Reshaping a minibinder against an FkbM methyltransferase domain

The surface covered by this minibinder consisted mainly of beta strands and adjoining loops on a methyltransferase FkbM domain-containing protein from Nostocales. Two binder strands paired with the target's backbone, while a helix lay across nearby hydrophobic and charged side chains. All structures and outcomes here were computed, with the effects judged at the predicted interface rather than measured.

Target sequence: MHLIPNTYLFNYGLSSSNISAQSFTFYPNMAGNSTTKPSEKLEQREIMNQTLSNDMVEYLFQNQEVTGTLRTLSSVINELEINTIDLLKIDVEGEEYKVLQGIIPHDWNKIKQIVAEVHDIDGRIDKIESLLKNQDFNITIEKNSLMPDTLKTFNLYAVRT

Starting binder, 67 residues: EEEEEEYPFVSQVLIIDKDGDLIMIGPYPDPSDGEGDEDEEEFRRRLRERALRFAARAARRLAERRR

Computed backbone of the complex, before any changes:
């Protein structure tokens, strides 16, 4: 016998503040690579040109502008009347710290566990670790061994003490 | 099979609440932009399946780390 959990889907992103109309550059041929900062993709494009044909790179970097809403996690917690978050999984391609900054102090105690993939572009892994330790989490950080060292991607696991 | 992403999401946050219910948050392109054949129910079904896979993957990683 199976119990299938209810699943609720919301078409907005999370950030440190509420933004009603945020422009994203969406890359349909490179899933999970949408960004509000397309200049960071230029470096990635140059690296790919070293090993891929120009036609393949043009295909991968085809993009479109989409407009979406950003909200703080605490605004969502309040709207949905969420009392407990047993697990918060964050996979937001470089906006991880901003998602966490959208949580007000009162809501931090509702969160039991966090799993995040963190792209450490500017030392943010250290900032995230400090923030979570201040919220009474015990943290494990693993380098993703399947990724090149130049990508600096980490898996972060946090469990409330 | 897991290597081929079925993409509705631009970025993703998943919440599992105390009842085990899943809340998936992330902007996604309007499903009517593309083919015009995909109905809203099929699109939402694919998103629910993705949410379940994400929850299962997260649970496995946490269990492995605790060992």
């Amino acid at each position: 016998m199976h119990l299938i959990p209810n699943t609720y889907l919301f078409n907005y992103g999370l950030s440190s503040s509420n933004i009603s109309a945020q422009s994203f550059t969406f890359y349909p041929n490179m899933a999970g690579n949408s960004t509000t900062k397309p200049s960071e993709k230029l470096e990635q494009r140059e690296i790919m040109n070293q090993t891929l044909s120009n036609d393949m790179v043009e295909y991968l970097f085809q993009n479109q502008e989409v407009t979406g809403t950003l909200r703080t996690l605490s605004s969502v917690i309040n709207e949905l009347e969420i009392n407990t978050i047993d697990l918060l999984k964050i996979d937001v391609e470089g906006e991880e710290y901003k998602v966490l900054q959208g949580i007000i102090p009162h809501d931090w105690n509702k969160i039991k566990q966090i799993v995040a993939e963190v792209h450490d572009i500017d030392g943010r892994i250290d900032k995230i670790e400090s923030l979570l330790k201040n919220q009474d989490f015990n943290i494990t950080i693993e380098k993703n061994s399947l990724m090149p060292d130049t990508l600096k991607t980490f898996n972060l696991y946090a469990v409330r003490t | 099979e897991e290597e081929e992403e079925e993409y509705p999401f631009v970025s993703q946050v998943l919440i599992i609440d105390k009842d085990g219910d899943l809340i998936m948050i992330g902007p996604y392109p309007d499903p009517s932009d593309g083919e015009g054949d995909e109905d809203e129910e099929e699109f939402r079904r694919r998103l629910r399946e993705r949410a379940l896979r994400f929850a299962a993957r997260a649970a496995r990683r946490l269990a492995e780390r605790r060992r």

Each design was made from the reference, the best binder so far, and compared with it. Swapped residues always belong to the binder, and their contact partners to the target.

The first design carried Gln12Arg/Met24Leu/Tyr28Phe/Leu62Met. Gln12 had made a backbone hydrogen bond with Asp91, Met24 had paired with Tyr8 and Phe10, Tyr28 had held Asn11, and Leu62 had rested against Gln113, Val115 and Tyr157. Predicted binding was about the same, and the starting binder remained the reference. Those contacts all survived, and Phe28 also reached Phe10. Backbone bonds can persist under different side chains, which probably contributed to this tolerance.

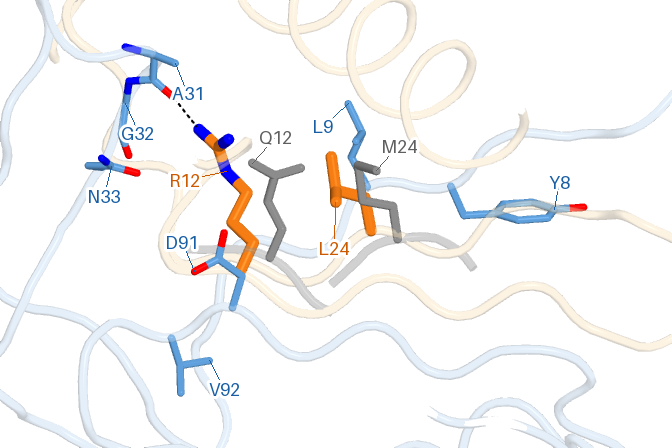
Gln12Arg and Met24Leu, with old side chains in gray, new ones in orange, and target residues including Tyr8, Leu9 and Asp91 in blue. Throughout, dashed lines are the polar contacts of just the one model drawn; the text goes by what most predictions agree on, which may be fewer bonds.

In Ser11Gly/Val13Met/Ile15Ala/Phe54Tyr, the original serine had grazed Asp91, while Val13, Ile15 and Phe54 had touched Leu14, Ile85 and Lys89 respectively. Computed binding went down. The binder could not be placed reliably, so no particular contact or swap could be blamed.

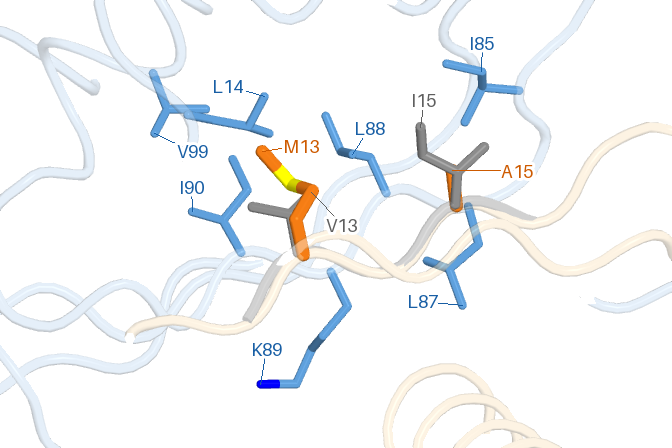
Val13Met and Ile15Ala near the target's Leu14, Ile85 and Lys89.

Ser11Asn/Asp17Pro changed two residues at the fringe of the interface, Ser11 near Asp91 and Asp17 near Thr84 and Asp86. Predicted binding held level, and neither swap was kept. Asn11 formed hydrogen bonds to Ser34 and leaned on Val92, while Pro17 stayed peripheral. New polar bonds may only repay the cost of displacing water.

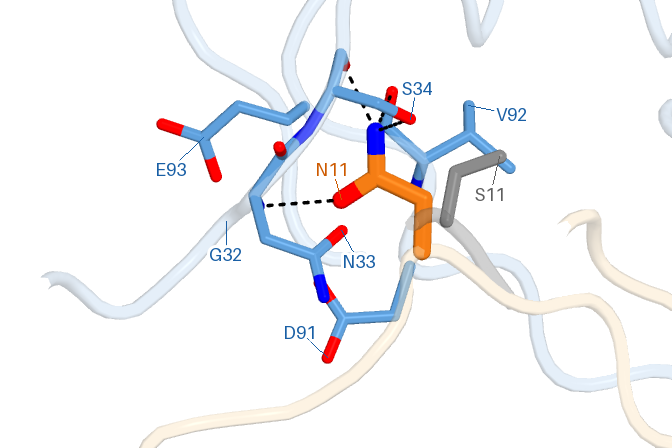
Ser11Asn beside the target's Ser34, Asp91 and Val92.

Met24Val/Leu52Arg replaced a strand methionine lying against Leu9 and a helix leucine touching Pro5. Predicted binding was much stronger, and this design became the reference. Val24 preserved the backbone pairing and the Leu9 contact, while Arg52 hydrogen-bonded to Thr7. The binder's Arg48 and Ser11 also gained bonds to the target's backbone. Valine's preference for strands and arginine's long polar reach could both have helped, but neither swap was tried alone.

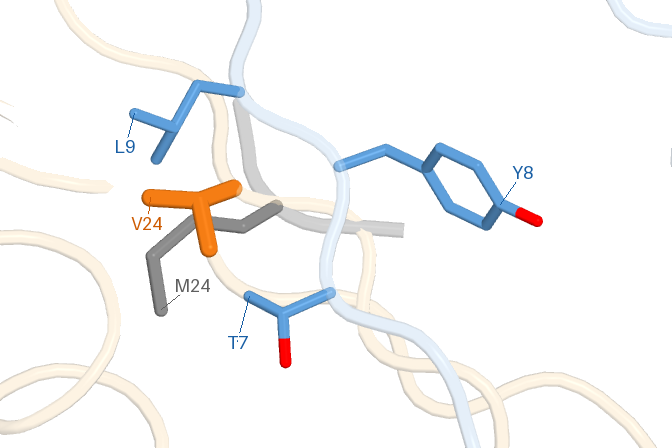
Met24Val alongside the target's Thr7, Tyr8 and Leu9.

Next came Val13Glu/Tyr28Ser/Pro29Ser/Ala58Tyr. Val13 had touched Leu14 and Val99, Tyr28 had held Asn11, Pro29 had met Phe26, Gln64 and Val66, and Ala58 had sat against Lys89 and Val115. Computed binding went down sharply, and no dependable arrangement of the complex emerged. A charge among hydrophobic neighbors or a ring in alanine's place could have been disruptive, though neither cause was isolated.

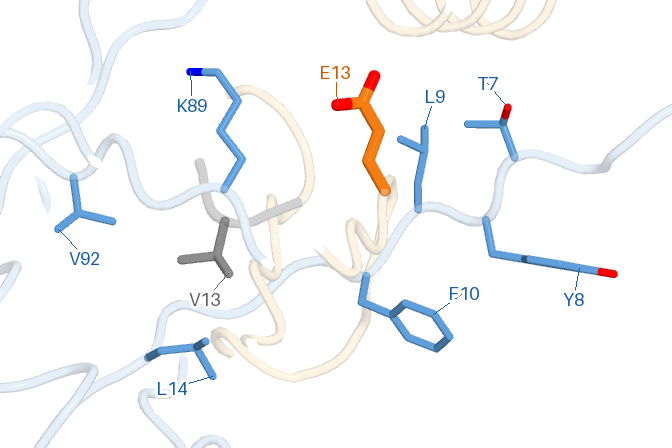
Val13Glu, with the variant laid onto the earlier design's pose, and the target's Leu14, Lys89 and Val92.

Leu14Val/Ile15Ala/Pro29Val/Arg52Tyr altered side chains that had contacted Lys89, Ile85, the Phe26 patch and Thr7, in that order. The design was expected to be a much weaker binder. Val14 kept its backbone bond to Lys89 but no longer nestled against it, Val29 lost Gln64, and Tyr52 touched Pro5 instead of bonding to Thr7. Thinner strand packing and lost hydrogen bonds probably added up.

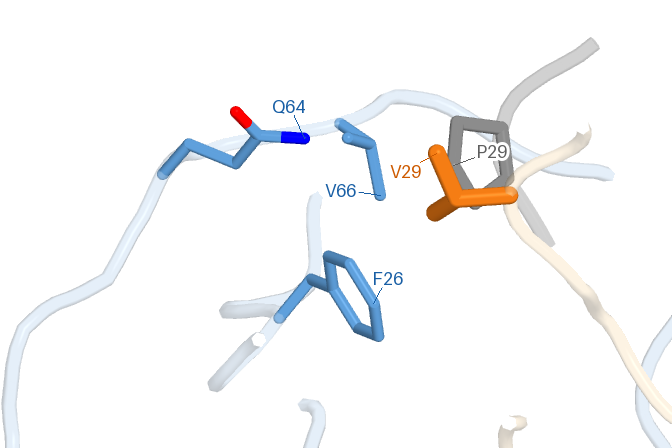
Pro29Val with the target's Phe26, Gln64 and Val66.

Before Ile23Val/Arg44Leu, the isoleucine had reached Phe10, Leu80 and Ile82, and the arginine had lain against Leu9. Predicted binding was weaker. Leu44 still touched Leu9, but Val23 retained only Phe10. Valine is one carbon shorter than isoleucine, and this hydrophobic cluster seemed to need the extra reach.

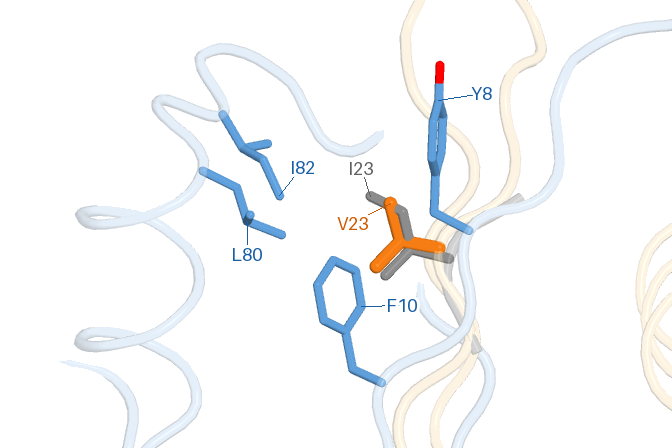
Ile23Val among the target's Tyr8, Phe10, Leu80 and Ile82.

Leu14Arg/Pro29Ile revisited the leucine beside Lys89 and the proline against Phe26, Gln64 and Val66. Computed binding fell a long way. Arg14 maintained the backbone bond but brought a positive charge close to that of Lys89, making repulsion a likely contributor. Ile29 also lost touch with Gln64.

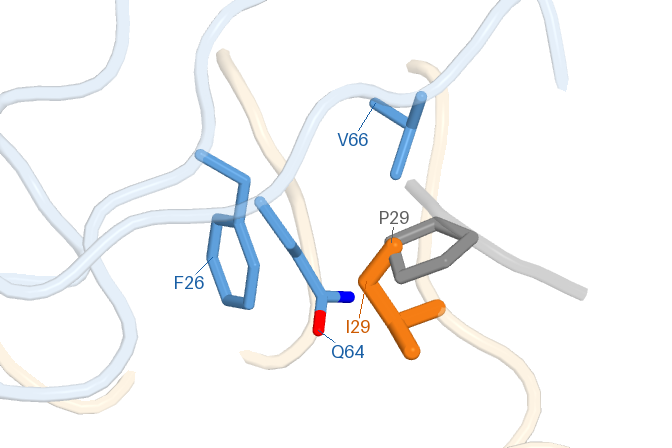
Pro29Ile next to the target's Phe26, Gln64 and Val66.

Gly26Ile/Ala58Val enlarged two small residues. Gly26 had paired through its backbone with Phe10 and Tyr12, and Ala58 had fitted against Lys89 and Val115. The result was far weaker predicted binding. Ile26 kept the pairing, but Val58 only skimmed Leu87 and Lys89. Farther along the binder's helix, Leu62 lost Gln113 and Tyr157, and Arg66 lost its bond to Gln113, suggesting that added bulk had unseated the helix.

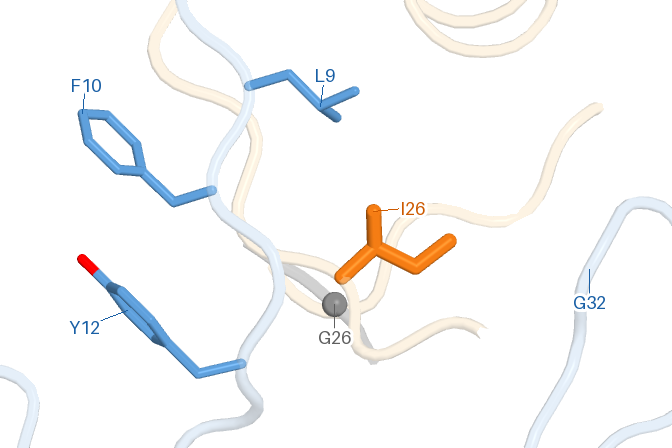
Gly26Ile near the target's Leu9, Phe10 and Tyr12.

Leu14Lys/Arg65Glu changed the leucine against Lys89 and an arginine that had formed a salt bridge with Glu142 and touched Tyr157. Modelled binding went down steeply. Lys14 placed like charges together at Lys89, and Glu65 made only glancing contact with Thr140. Repulsion on the strand and lost contact on the helix were both plausible causes.

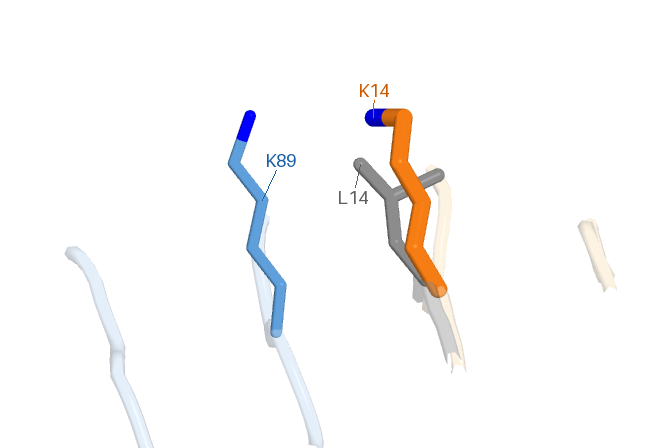
Leu14Lys beside the target's Lys89.

In Val13Asp/Lys18Trp/Ile23Trp/Tyr28Thr, the valine had touched Leu14 and Val99, the lysine Thr84, the isoleucine the Phe10 cluster, and the tyrosine Asn11. This was expected to be a far weaker binder. Its position on the target was too uncertain to read contacts from, although burying aspartate or accommodating a large tryptophan might have been costly.

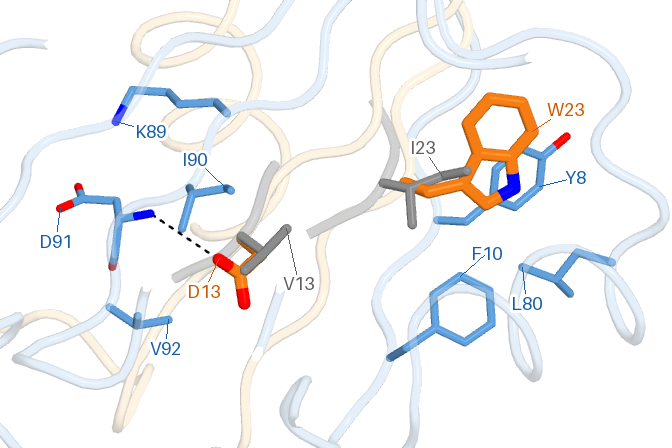
Val13Asp and Ile23Trp with target residues including Phe10, Leu80 and Asp91.

Asp21Asn/Gly26Ile/Ala59Leu/Arg65Ile spanned the second strand and the helix. Asp21 had bonded to the backbone of Asn6 and touched Tyr8, Gly26 had paired with Phe10 and Tyr12, Ala59 had scarcely reached Leu87, and Arg65 had engaged Glu142 and Tyr157. Computed binding went up, making this the new reference. Asn21 added a hydrogen bond to Asn6, Leu59 settled against Leu87, and Ile65 covered Thr140 and Tyr157, while the binder's Arg61 took over the salt bridge. Better hydrophobic coverage probably helped, though no single swap could be credited. The presence of Ile26 here pointed toward Val58 as the earlier liability.

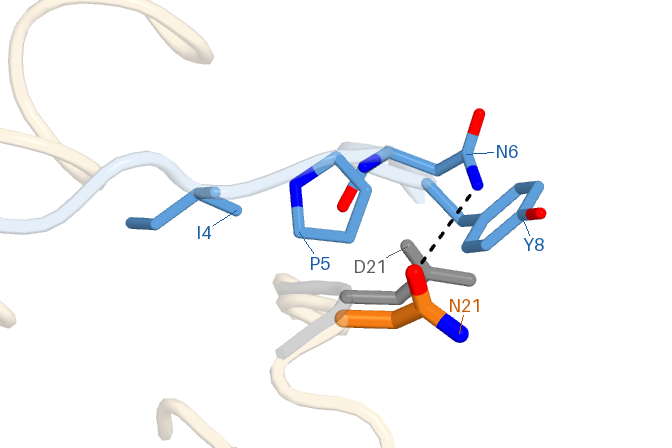
Asp21Asn near the target's Ile4, Pro5, Asn6 and Tyr8.

Glu6Arg/Ile16Val/Pro27Asn/Ala58Val followed. Glu6 had lacked a steady partner, Ile16 had paired with Asp86 and Leu87, Pro27 had touched Tyr12, Gly13 and Phe24, and Ala58 had met Lys89 and Val115. Predicted binding was much weaker. Arg6 hardly reached the target, both valines kept the old contacts, and the backbone bond with Tyr12 moved from the binder's Ile26 to Asn27. That shift may have signalled strain, but the contacts offered no clear explanation.

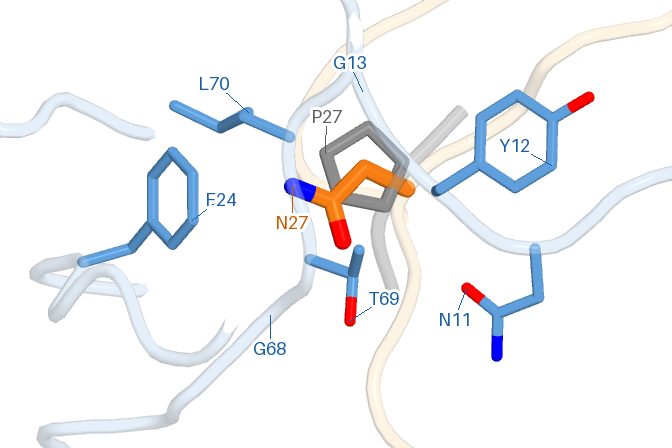
Pro27Asn with the target's Tyr12, Gly13 and Phe24.

Asp30Val/Ala58Val combined a loop position that had only brushed Asn11 with the same alanine against Lys89 and Val115. Computed binding went down. Val30 remained marginal and Val58 kept both partners, but the binder's Leu62 lost Gln113 and its Ile65 lost Thr140. Branched valine again appeared to disturb how the helix sat.

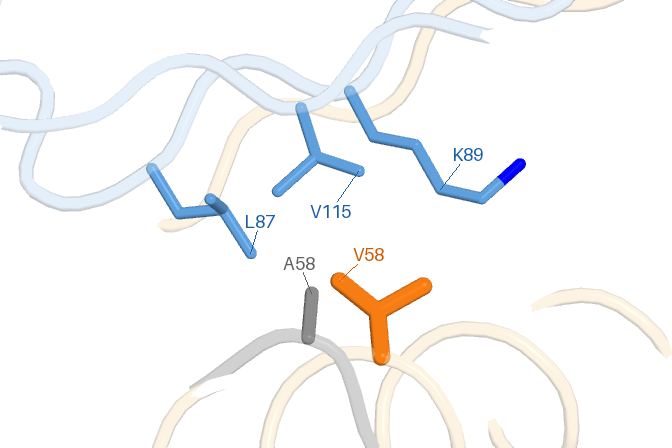
Ala58Val facing the target's Leu87, Lys89 and Val115.

Phe9Pro/Ser11Val/Tyr28Arg/Leu62Ala replaced a phenylalanine on Glu93, a serine near Asp91 and Val92, a tyrosine on Leu9 and Asn11, and a leucine on Gln113, Val115 and Tyr157. A much weaker binder was predicted. Pro9 had no stable partner, Arg28 lost Leu9, and Ala62 merely grazed Gln113. The binder's Arg52 and Ala58 also lost contacts, consistent with a loosened helix.

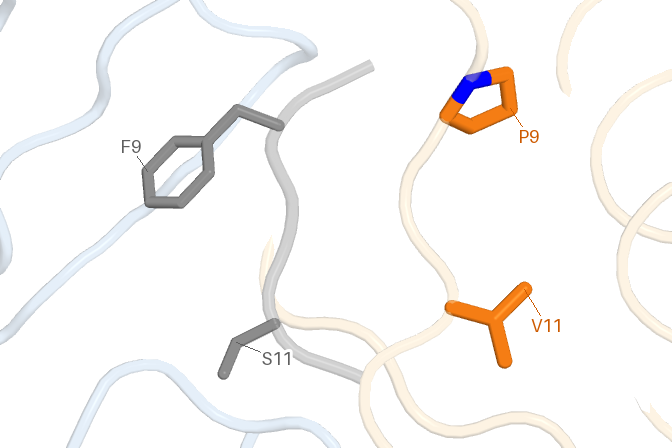
Phe9Pro and Ser11Val, with the old binder laid onto the new pose and no target residue near enough to draw.

Ile16Val/Ala58Val shortened the strand residue resting on Leu87 and enlarged the helix residue beside Lys89 and Val115. Computed binding dropped greatly. Val16 kept its contacts, Val58 added Leu87, and the binder's Ile65 lost Thr140. These modest changes did not explain so large a drop, although comparison with Asp30Val/Ala58Val suggested that trimming Ile16 carried its own cost.

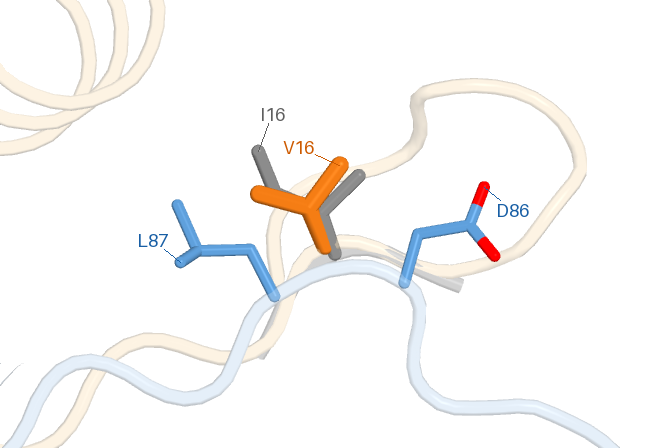
Ile16Val alongside the target's Asp86 and Leu87.

In Ile26Thr/Arg61Asp, the isoleucine had paired with Phe10 and Tyr12, and the arginine had bridged to Glu142 and touched Tyr157. Predicted binding was essentially unchanged, so the reference stood. Thr26 retained the backbone bonds, and Asp61 stayed against Tyr157 without the salt bridge, implying that this ion pair contributed little.

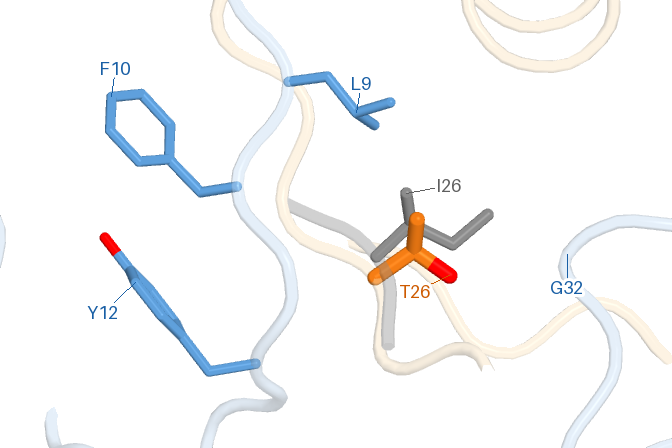
Ile26Thr beside the target's Leu9, Phe10 and Tyr12.

The best design overall carried Asp21Asn/Met24Val/Gly26Ile/Leu52Arg/Ala59Leu/Arg65Ile. Its interface was modelled with confidence, and its predicted binding was much stronger than that of the starting binder.

Final binder: EEEEEEYPFVSQVLIIDKDGNLIVIIPYPDPSDGEGDEDEEEFRRRLRERARRFAARALRRLAEIRR

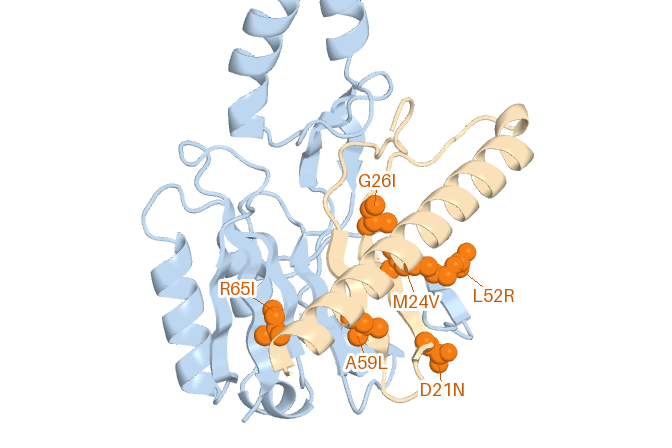
The whole final complex, with the target in pale blue, the binder in pale orange, and side chains that differ from the start as orange spheres.

Against this target, the predictions favored backbone pairing through binder positions 12, 14 and 16 and positions 22, 24 and 26, supported by well-fitted hydrophobic side chains. On the binder's strands, that meant keeping Val13, Leu14, Ile15, Ile16 and Ile23, with Tyr28 and Pro29 in the following loop. On its helix, they favored a small alanine at 58 and a large hydrophobic residue, leucine or methionine, at 62. The gains came in groups: a strand-forming valine at 24 with an arginine at 52 reaching the target's Thr7, then asparagine at 21 with aliphatic residues at 26, 59 and 65. Binder positions 12, 26 and 61 appeared more permissive. Although swaps were always combined, the predictions argued against positive charge at 14 beside the target's Lys89, acidic residues at 13, shortened side chains at 15, 16, 23 or 62, and added bulk at 58.